Client: My target is major ampullate spidroin 1A variant 4 from Trichonephila: MTWTARLLALTFLVVLYTPGMFSKSPNASLSSPELLNSFIVSFMNHAEETGYFSQTQLDDINIIGDAIKISADKMVRSGKSSVKNLQVLSMGFASSVAEIAVAEGGHNIDKITTAISDSLRSAFLETTGAVNPQFVNEISNLMNLPKMLEECKA

The starting minibinder is: MFKAILRVISYLLSKIIAVIIDASSSDDDDDDKKEIKEIVEVLLDFMEELRKKMKEKEEKEKK

Computed backbone of the complex, before any changes:
Amino acid sequence: MTWTARLLALTFLVVLYTPGMFSKSPNASLSSPELLNSFIVSFMNHAEETGYFSQTQLDDINIIGDAIKISADKMVRSGKSSVKNLQVLSMGFASSVAEIAVAEGGHNIDKITTAISDSLRSAFLETTGAVNPQFVNEISNLMNLPKMLEECKA
Amino acid sequence: MFKAILRVISYLLSKIIAVIIDASSSDDDDDDKKEIKEIVEVLLDFMEELRKKMKEKEEKEKK
Repeated sequence: MTWTARLLALTFLVVLYTPGMFSKSPNASLSSPELLNSFIVSFMNHAEETGYFSQTQLDDINIIGDAIKISADKMVRSGKSSVKNLQVLSMGFASSVAEIAVAEGGHNIDKITTAISDSLRSAFLETTGAVNPQFVNEISNLMNLPKMLEECKA
Repeated sequence: MFKAILRVISYLLSKIIAVIIDASSSDDDDDDKKEIKEIVEVLLDFMEELRKKMKEKEEKEKK
């Protein structure tokens, strides 16, 4: 196991510690399980529309979305479906999608990274009426972390 | 392919949990520890559901 993967995980946790990111933008947030599900469906439609994802990648993303729906349903049933918890799930969805794209993207990583960012922006617009640029930037940074770590190898 | 994705997600989640648990041991405010624990619990539940779905798909393909 590489120290690079540990640094990626630590960097991601520092972002999650940022207190204003998830709780200060409820208008651009996925504030209900229904909005979260609509966001996932919208993302899947836009990702498919880009044409840069293989069917295997789309199937994997769909499995991630199914897991998110089950977790969100559990939250509703236990009364734990707070805005913060739904935001954590949405970040878990997008970060898992980003990891699949990096692991399976091959020579098309730049196009797949752009397609993910564009699909996230479109999904936020369709479901909340506003782009969440902080969310999208964090996922873009996650997808670029291997490149950034290489540049910082001193 | 599913196994590679599962390994990456499991590893990343394990590292995130280890860092949060280590931070929780550092005598921070109780409110911060509760928020960190809640975040970890949400992510753990999601990753467990993802592992179950990948295992179910793998078993279907074997049968």

Where does it sit?

Consultant: All structures and binding outcomes here are computed, not measured. The binder's second helix lies along a largely hydrophobic target surface including Ile63, Ile64, Ala67, Val88 and Leu89, bordered by Lys74 and Lys84. Its first helix reaches the target's Leu13 and Glu99. Each variant is compared with the reference, the best design so far.

Client: What's the verdict on the binder replacements V19W, V42A, K53M and M54F?

Consultant: Unfavorable: weaker predicted binding. No reliable placement emerges, so new contacts are unknown. Alanine may underfill the space Val42 occupies among the target's Met75, Val88 and Leu89, but any of the replacements could be responsible.

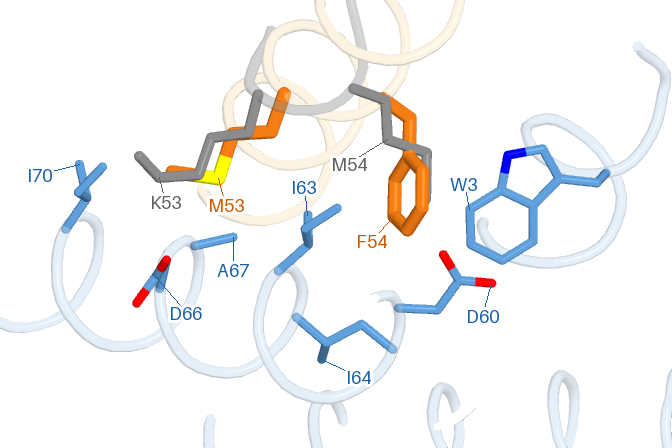
K53M and M54F near the target's Ile63, Asp66 and Ala67, with old side chains gray, new ones orange and target residues blue. The close-ups each come from a single predicted structure, whose polar contacts are dashed; some don't hold up in repeat predictions, and the text doesn't count them.

Client: How does predicted affinity change with V8I, V19L, D28L and K53L?

Consultant: It rises, making this the reference. The binder repositions, and Ile8 adds the target's Ile64, Ser96 and Ile100 to valine's contact with Glu99. Leu53 keeps lysine's partners and adds the target's Ile70. Better hydrophobic coverage plausibly helps, since Leu19 and Leu28 form no lasting contacts.

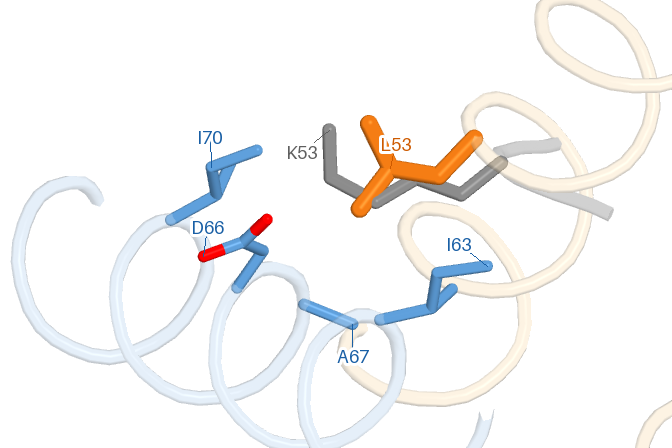
K53L beside the target's Ile63, Asp66, Ala67 and Ile70.

Client: Do I8Y, E35D and F46W improve binding?

Consultant: No, predicted binding worsens. Tyr8 retains only the target's Glu99, Asp35 keeps the salt bridge to its Lys84, and Trp46 trades its Ile64 for Leu89. The larger rings may fit poorly, as the binder moves.

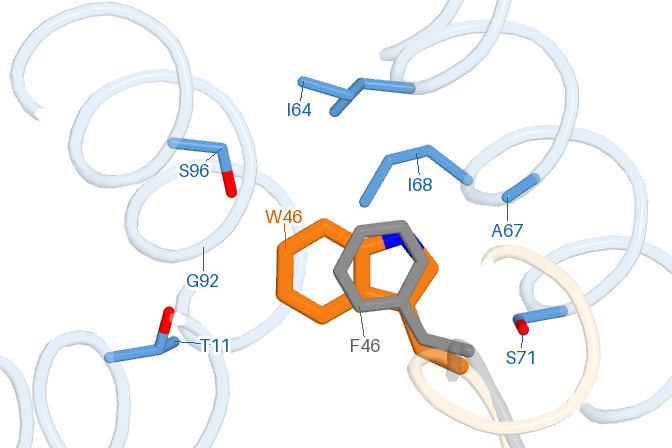
F46W among the target's Ile64, Ala67, Ile68 and Gly92.

Client: In which direction do E38K, E49R and L53I push binding?

Consultant: Sharply downward in the prediction, with no dependable arrangement. Glu49 pairs with the target's Lys74 in the reference, so arginine could introduce repulsion, though its effect isn't isolated.

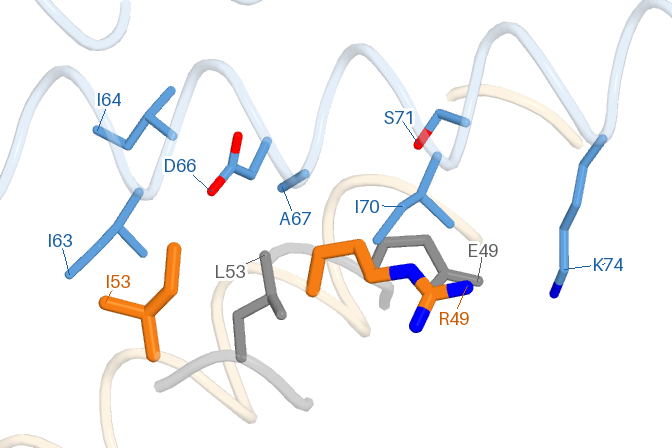
E49R and L53I near the target's Ala67, Ile70 and Lys74.

Client: How would you classify binding with L19W, F46M and E49Q?

Consultant: Greatly decreased, as modelled, and the complex is uncertain. Methionine removes the ring that Phe46 sets against the target's Ile64, Ala67, Ile68 and Gly92. Glutamine removes the charge facing its Lys74, and tryptophan adds bulk. Their effects can't be separated here.

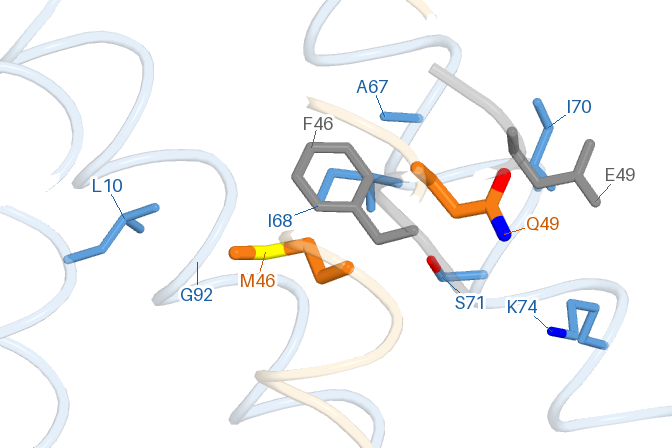
F46M and E49Q near the target's Ala67, Ile68 and Lys74.

Client: What's the verdict on K15A, D22E and V42I?

Consultant: Very favorable: much stronger predicted binding, and a new reference. Ile42 meets the same target residues as valine: Met75, Asn85, Val88 and Leu89. Its extra carbon may fill that space better, while Ala15 and Glu22, neither in sustained contact, may stabilize their helix. The contacts alone don't explain so large a gain.

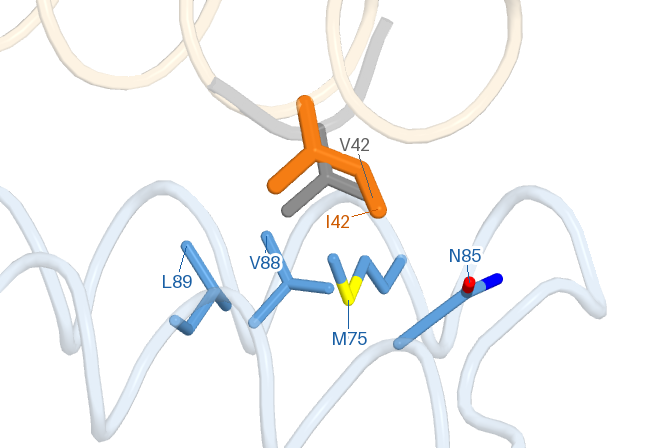
V42I against the target's Met75, Asn85, Val88 and Leu89.

Client: Describe the change in predicted affinity from I5V, L12K, A18E and L53V.

Consultant: It holds steady, so the reference stays. Lys12, replacing a peripheral leucine, hydrogen-bonds to the target's Ser95 and Ser96 and pairs with Glu99. Glu18 grazes the target's Thr2, while the smaller valines at 5 and 53 lose its Ile63 and Ile70, respectively. Gains and losses may cancel.

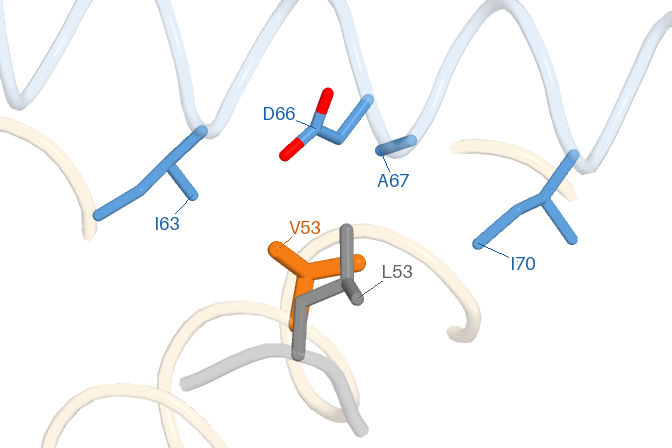
L53V beside the target's Ile63, Asp66, Ala67 and Ile70.

Client: Do M1S, I5V and K63Q improve binding?

Consultant: Yes, by prediction, and all are carried forward. Ser1 forms a backbone hydrogen bond with the target's Asp60, which methionine only brushes. That may outweigh Val5 making less contact than isoleucine. The binder's Gln63 stays off the interface.

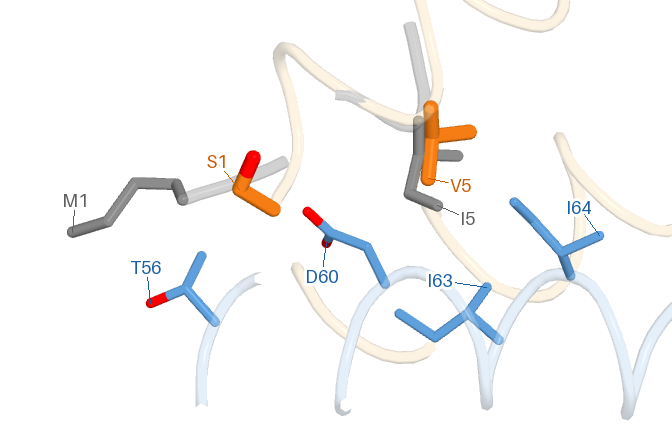
M1S and I5V near the target's Asp60 and Ile63.

Client: Which way do R7L, Y11L, E38D and L50A push binding?

Consultant: Downward, as computed. Leu7 loses the salt bridge to the target's Glu99, Leu11 its Leu8 and Ser95, and Asp38 the hydrogen bond to its Asn85. Ala50 only skims the target's Ile63, Ile64 and Ala67, possibly leaving a gap where leucine fits. No single loss can be blamed.

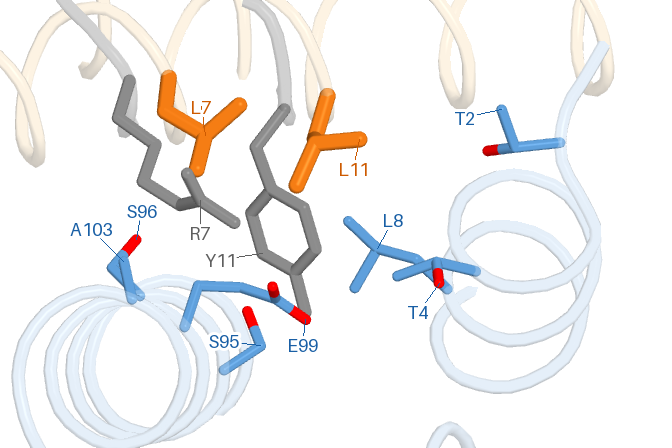
R7L and Y11L near the target's Thr4, Glu99 and Ala103.

Client: Classify the effect of A18L, E35F and F46H.

Consultant: Predicted binding is greatly decreased, with no trustworthy placement. In the reference, Ala18 and Glu35 touch the target's Met1 and Leu16, respectively. Both grow bulkier, but I suspect polar histidine in the hydrophobic seat of Phe46.

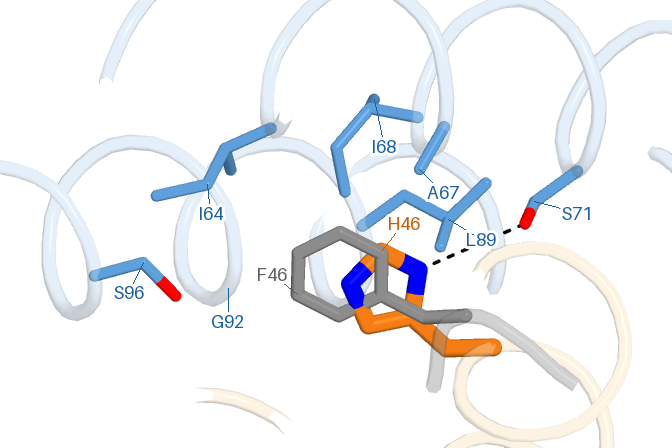
F46H near the target's Ile64, Ala67, Ile68 and Gly92.

Client: What's the verdict on L12E, I39S and E49W?

Consultant: Very unfavorable: far weaker predicted binding and an unresolved complex. Serine gives up the hydrophobic bulk that Ile39 holds against the target's Phe12, Leu16 and Val88. Glu12 could repel the target's Glu99, and Trp49 could crowd its Ala67 and Ile70.

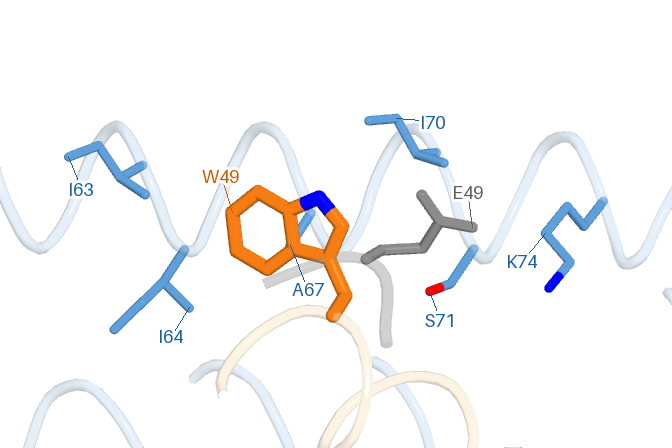
E49W near the target's Ala67, Ile70 and Lys74.

Client: What happens to predicted affinity with S1E, Y11E, D32P and E35I?

Consultant: It falls steeply. The binder moves, Glu1 loses the bond to the target's Asp60, and Glu11 leaves tyrosine's partners to graze its Leu145. Ile35 gives up the target's Leu16. New negative charges near the target's Asp60 and Glu99 may be unwelcome, and proline may disturb the second helix.

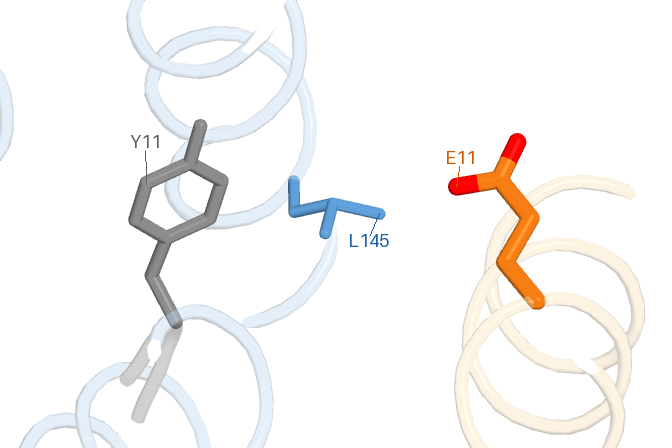
Y11E and the target's Leu145, with the old binder overlaid on the new pose.

Client: Do A4I, Y11H and F46R improve binding?

Consultant: No, predicted binding is much worse, and the placement is unreliable. Ile4 adds bulk beside the target's Asp60, and His11 offers a smaller ring near its Glu99. The likeliest trouble is Arg46 bringing charge into a hydrophobic patch.

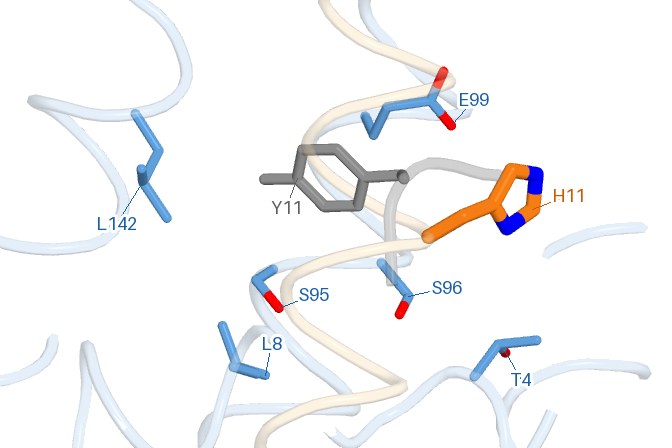
Y11H near the target's Thr4, Leu8, Ser95 and Glu99.

Client: In which direction do L6K, Y11G and E35R push binding?

Consultant: Upward in the prediction, giving a new reference. Arg35 keeps the target's Leu16 and adds hydrogen bonds to its Asn85 and the backbone of Lys84, a plausible source of the gain. Lys6 makes no lasting contact. Gly11 sheds most of tyrosine's contacts and Ser1 loses its hydrogen bond, so neither interaction appears essential.

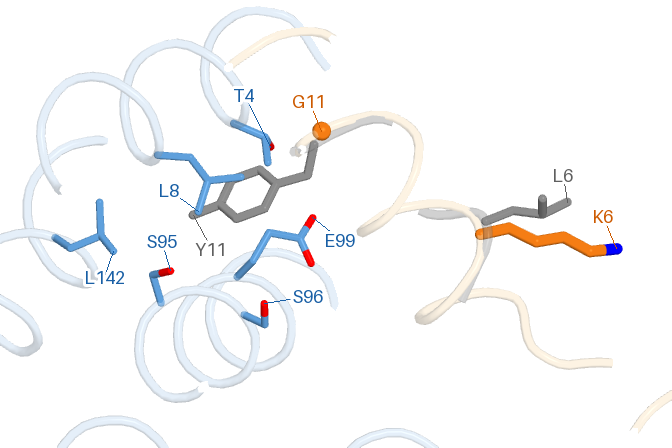
Y11G and L6K, with the target's Thr4, Leu8, Ser95 and Glu99.

Client: How do you classify R7Y, D45N and L50W?

Consultant: Modelled binding is greatly decreased. Tyr7 loses arginine's salt bridges to the target's Glu99 and Glu104. Asn45 loses aspartate's links to its Lys74 and Ser71, merely brushing the latter. Trp50 leaves the target's Ile63 and Ala67 for Ser96 and Ile100 as the binder shifts, suggesting it is too large for leucine's place.

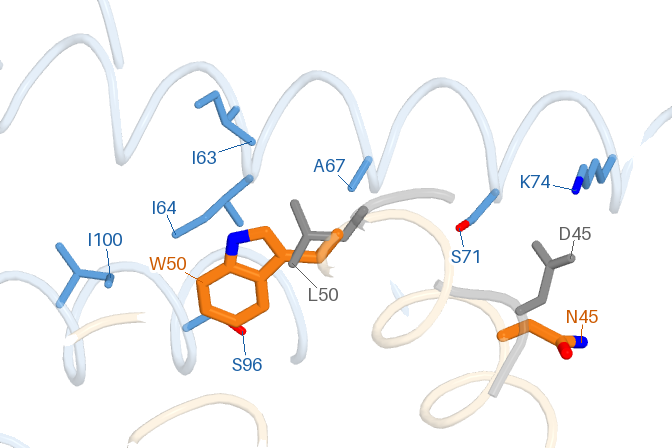
L50W and D45N near the target's Ile64, Ser71, Lys74 and Ile100.

Client: What's the verdict on R7L, S14I and D32E?

Consultant: Indifferent: no real predicted change, so none is kept. Leu7 gives up the salt bridges to the target's Glu99 and Glu104, Ile14 settles against its Ala5, and Glu32 loses a faint touch on its Leu16. Those bridges seem dispensable, or their loss is offset.

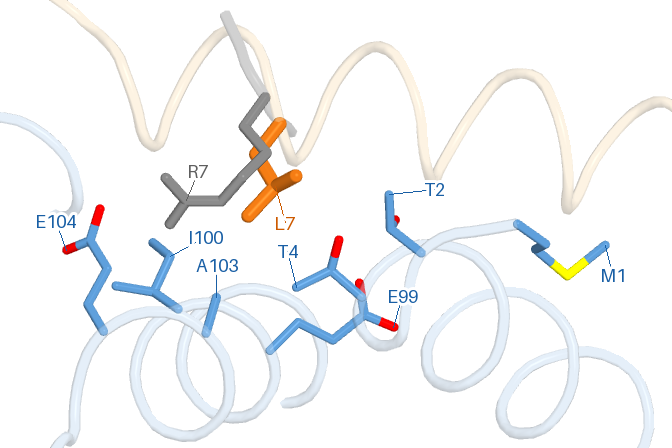
R7L near the target's Glu99, Ala103 and Glu104.

Client: How does predicted affinity respond to F2Y, S14I and E49Q?

Consultant: It holds steady, and the reference stands. Tyr2 meets the target's Ile63 as phenylalanine does, and Ile14 finds no lasting partner. Gln49 still rests on the target's Ala67 and Ile70 without the Lys74 salt bridge. That points toward F46M or L19W in the earlier variant containing E49Q.

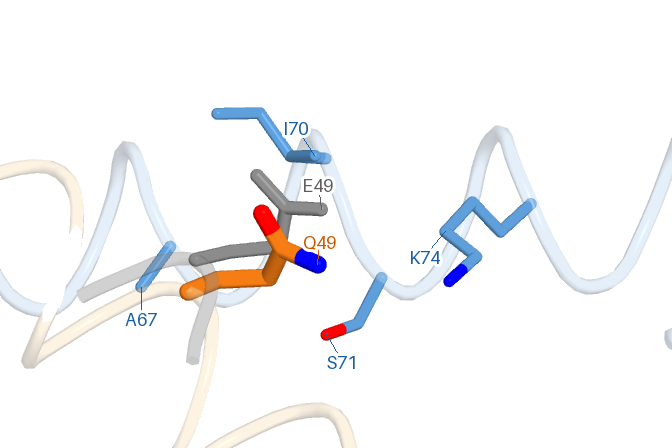
E49Q beside the target's Ala67, Ile70 and Lys74.

Client: Do R7K, A15M and L50R improve binding?

Consultant: No, they make predicted binding far worse. The binder shifts, Lys7 disengages, and Met15 trades the target's Ala9 for Leu8 and Phe12. Arg50 hydrogen-bonds to the target's Ser96 but abandons Ile63 and Ala67. Since losing Arg7 can be tolerated, charge at 50 or bulk at 15 is the likelier cause.

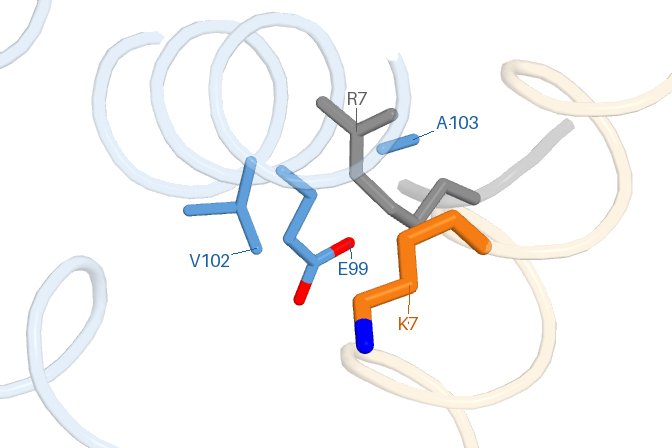
R7K near the target's Glu99 and Ala103, with the old binder overlaid on the new pose.

Client: Which design is best overall?

Consultant: The reference established by L6K, Y11G and E35R. Its modelled interface is confident, and its predicted binding far exceeds the start's. Its sequence is: SFKAVKRIISGLLSAIIALIIEASSSDLDDDDKKRIKEIVEILLDFMEELRKLMKEKEEKEKQ

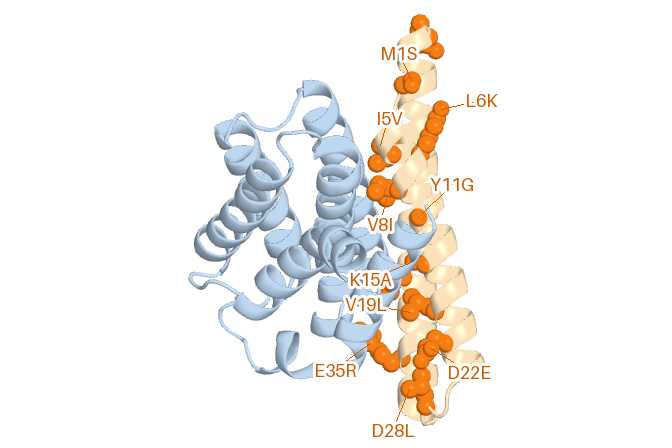
The final complex, target pale blue and binder pale orange, with side chains that differ from the start as orange spheres.

Client: What does this target want from a binder?

Consultant: The predictions favor well-fitted hydrophobic side chains, though grouped replacements leave individual credit uncertain. On the binder, that means Ile8 against the target's Ile64 and Ser96, Ile39 and Ile42 around its Val88, and Phe46, Leu50 and Leu53 along its helix from Ile63 to Ile70. Every variant replacing Phe46 or Leu50 fares worse.

At the edges, they favor the binder's Arg35 hydrogen-bonding to the target's Lys84 backbone and Asn85, and Asp45 facing its Ser71 and Lys74. The salt bridges from the binder's Arg7 and Glu49 appear negotiable, and position 11 needs no large side chain.

They argue against charged or polar residues at binder positions 39, 46 and 50, shrinking 42 or 50, oversized rings at 8, 46 or 50, and positive charge facing the target's Lys74.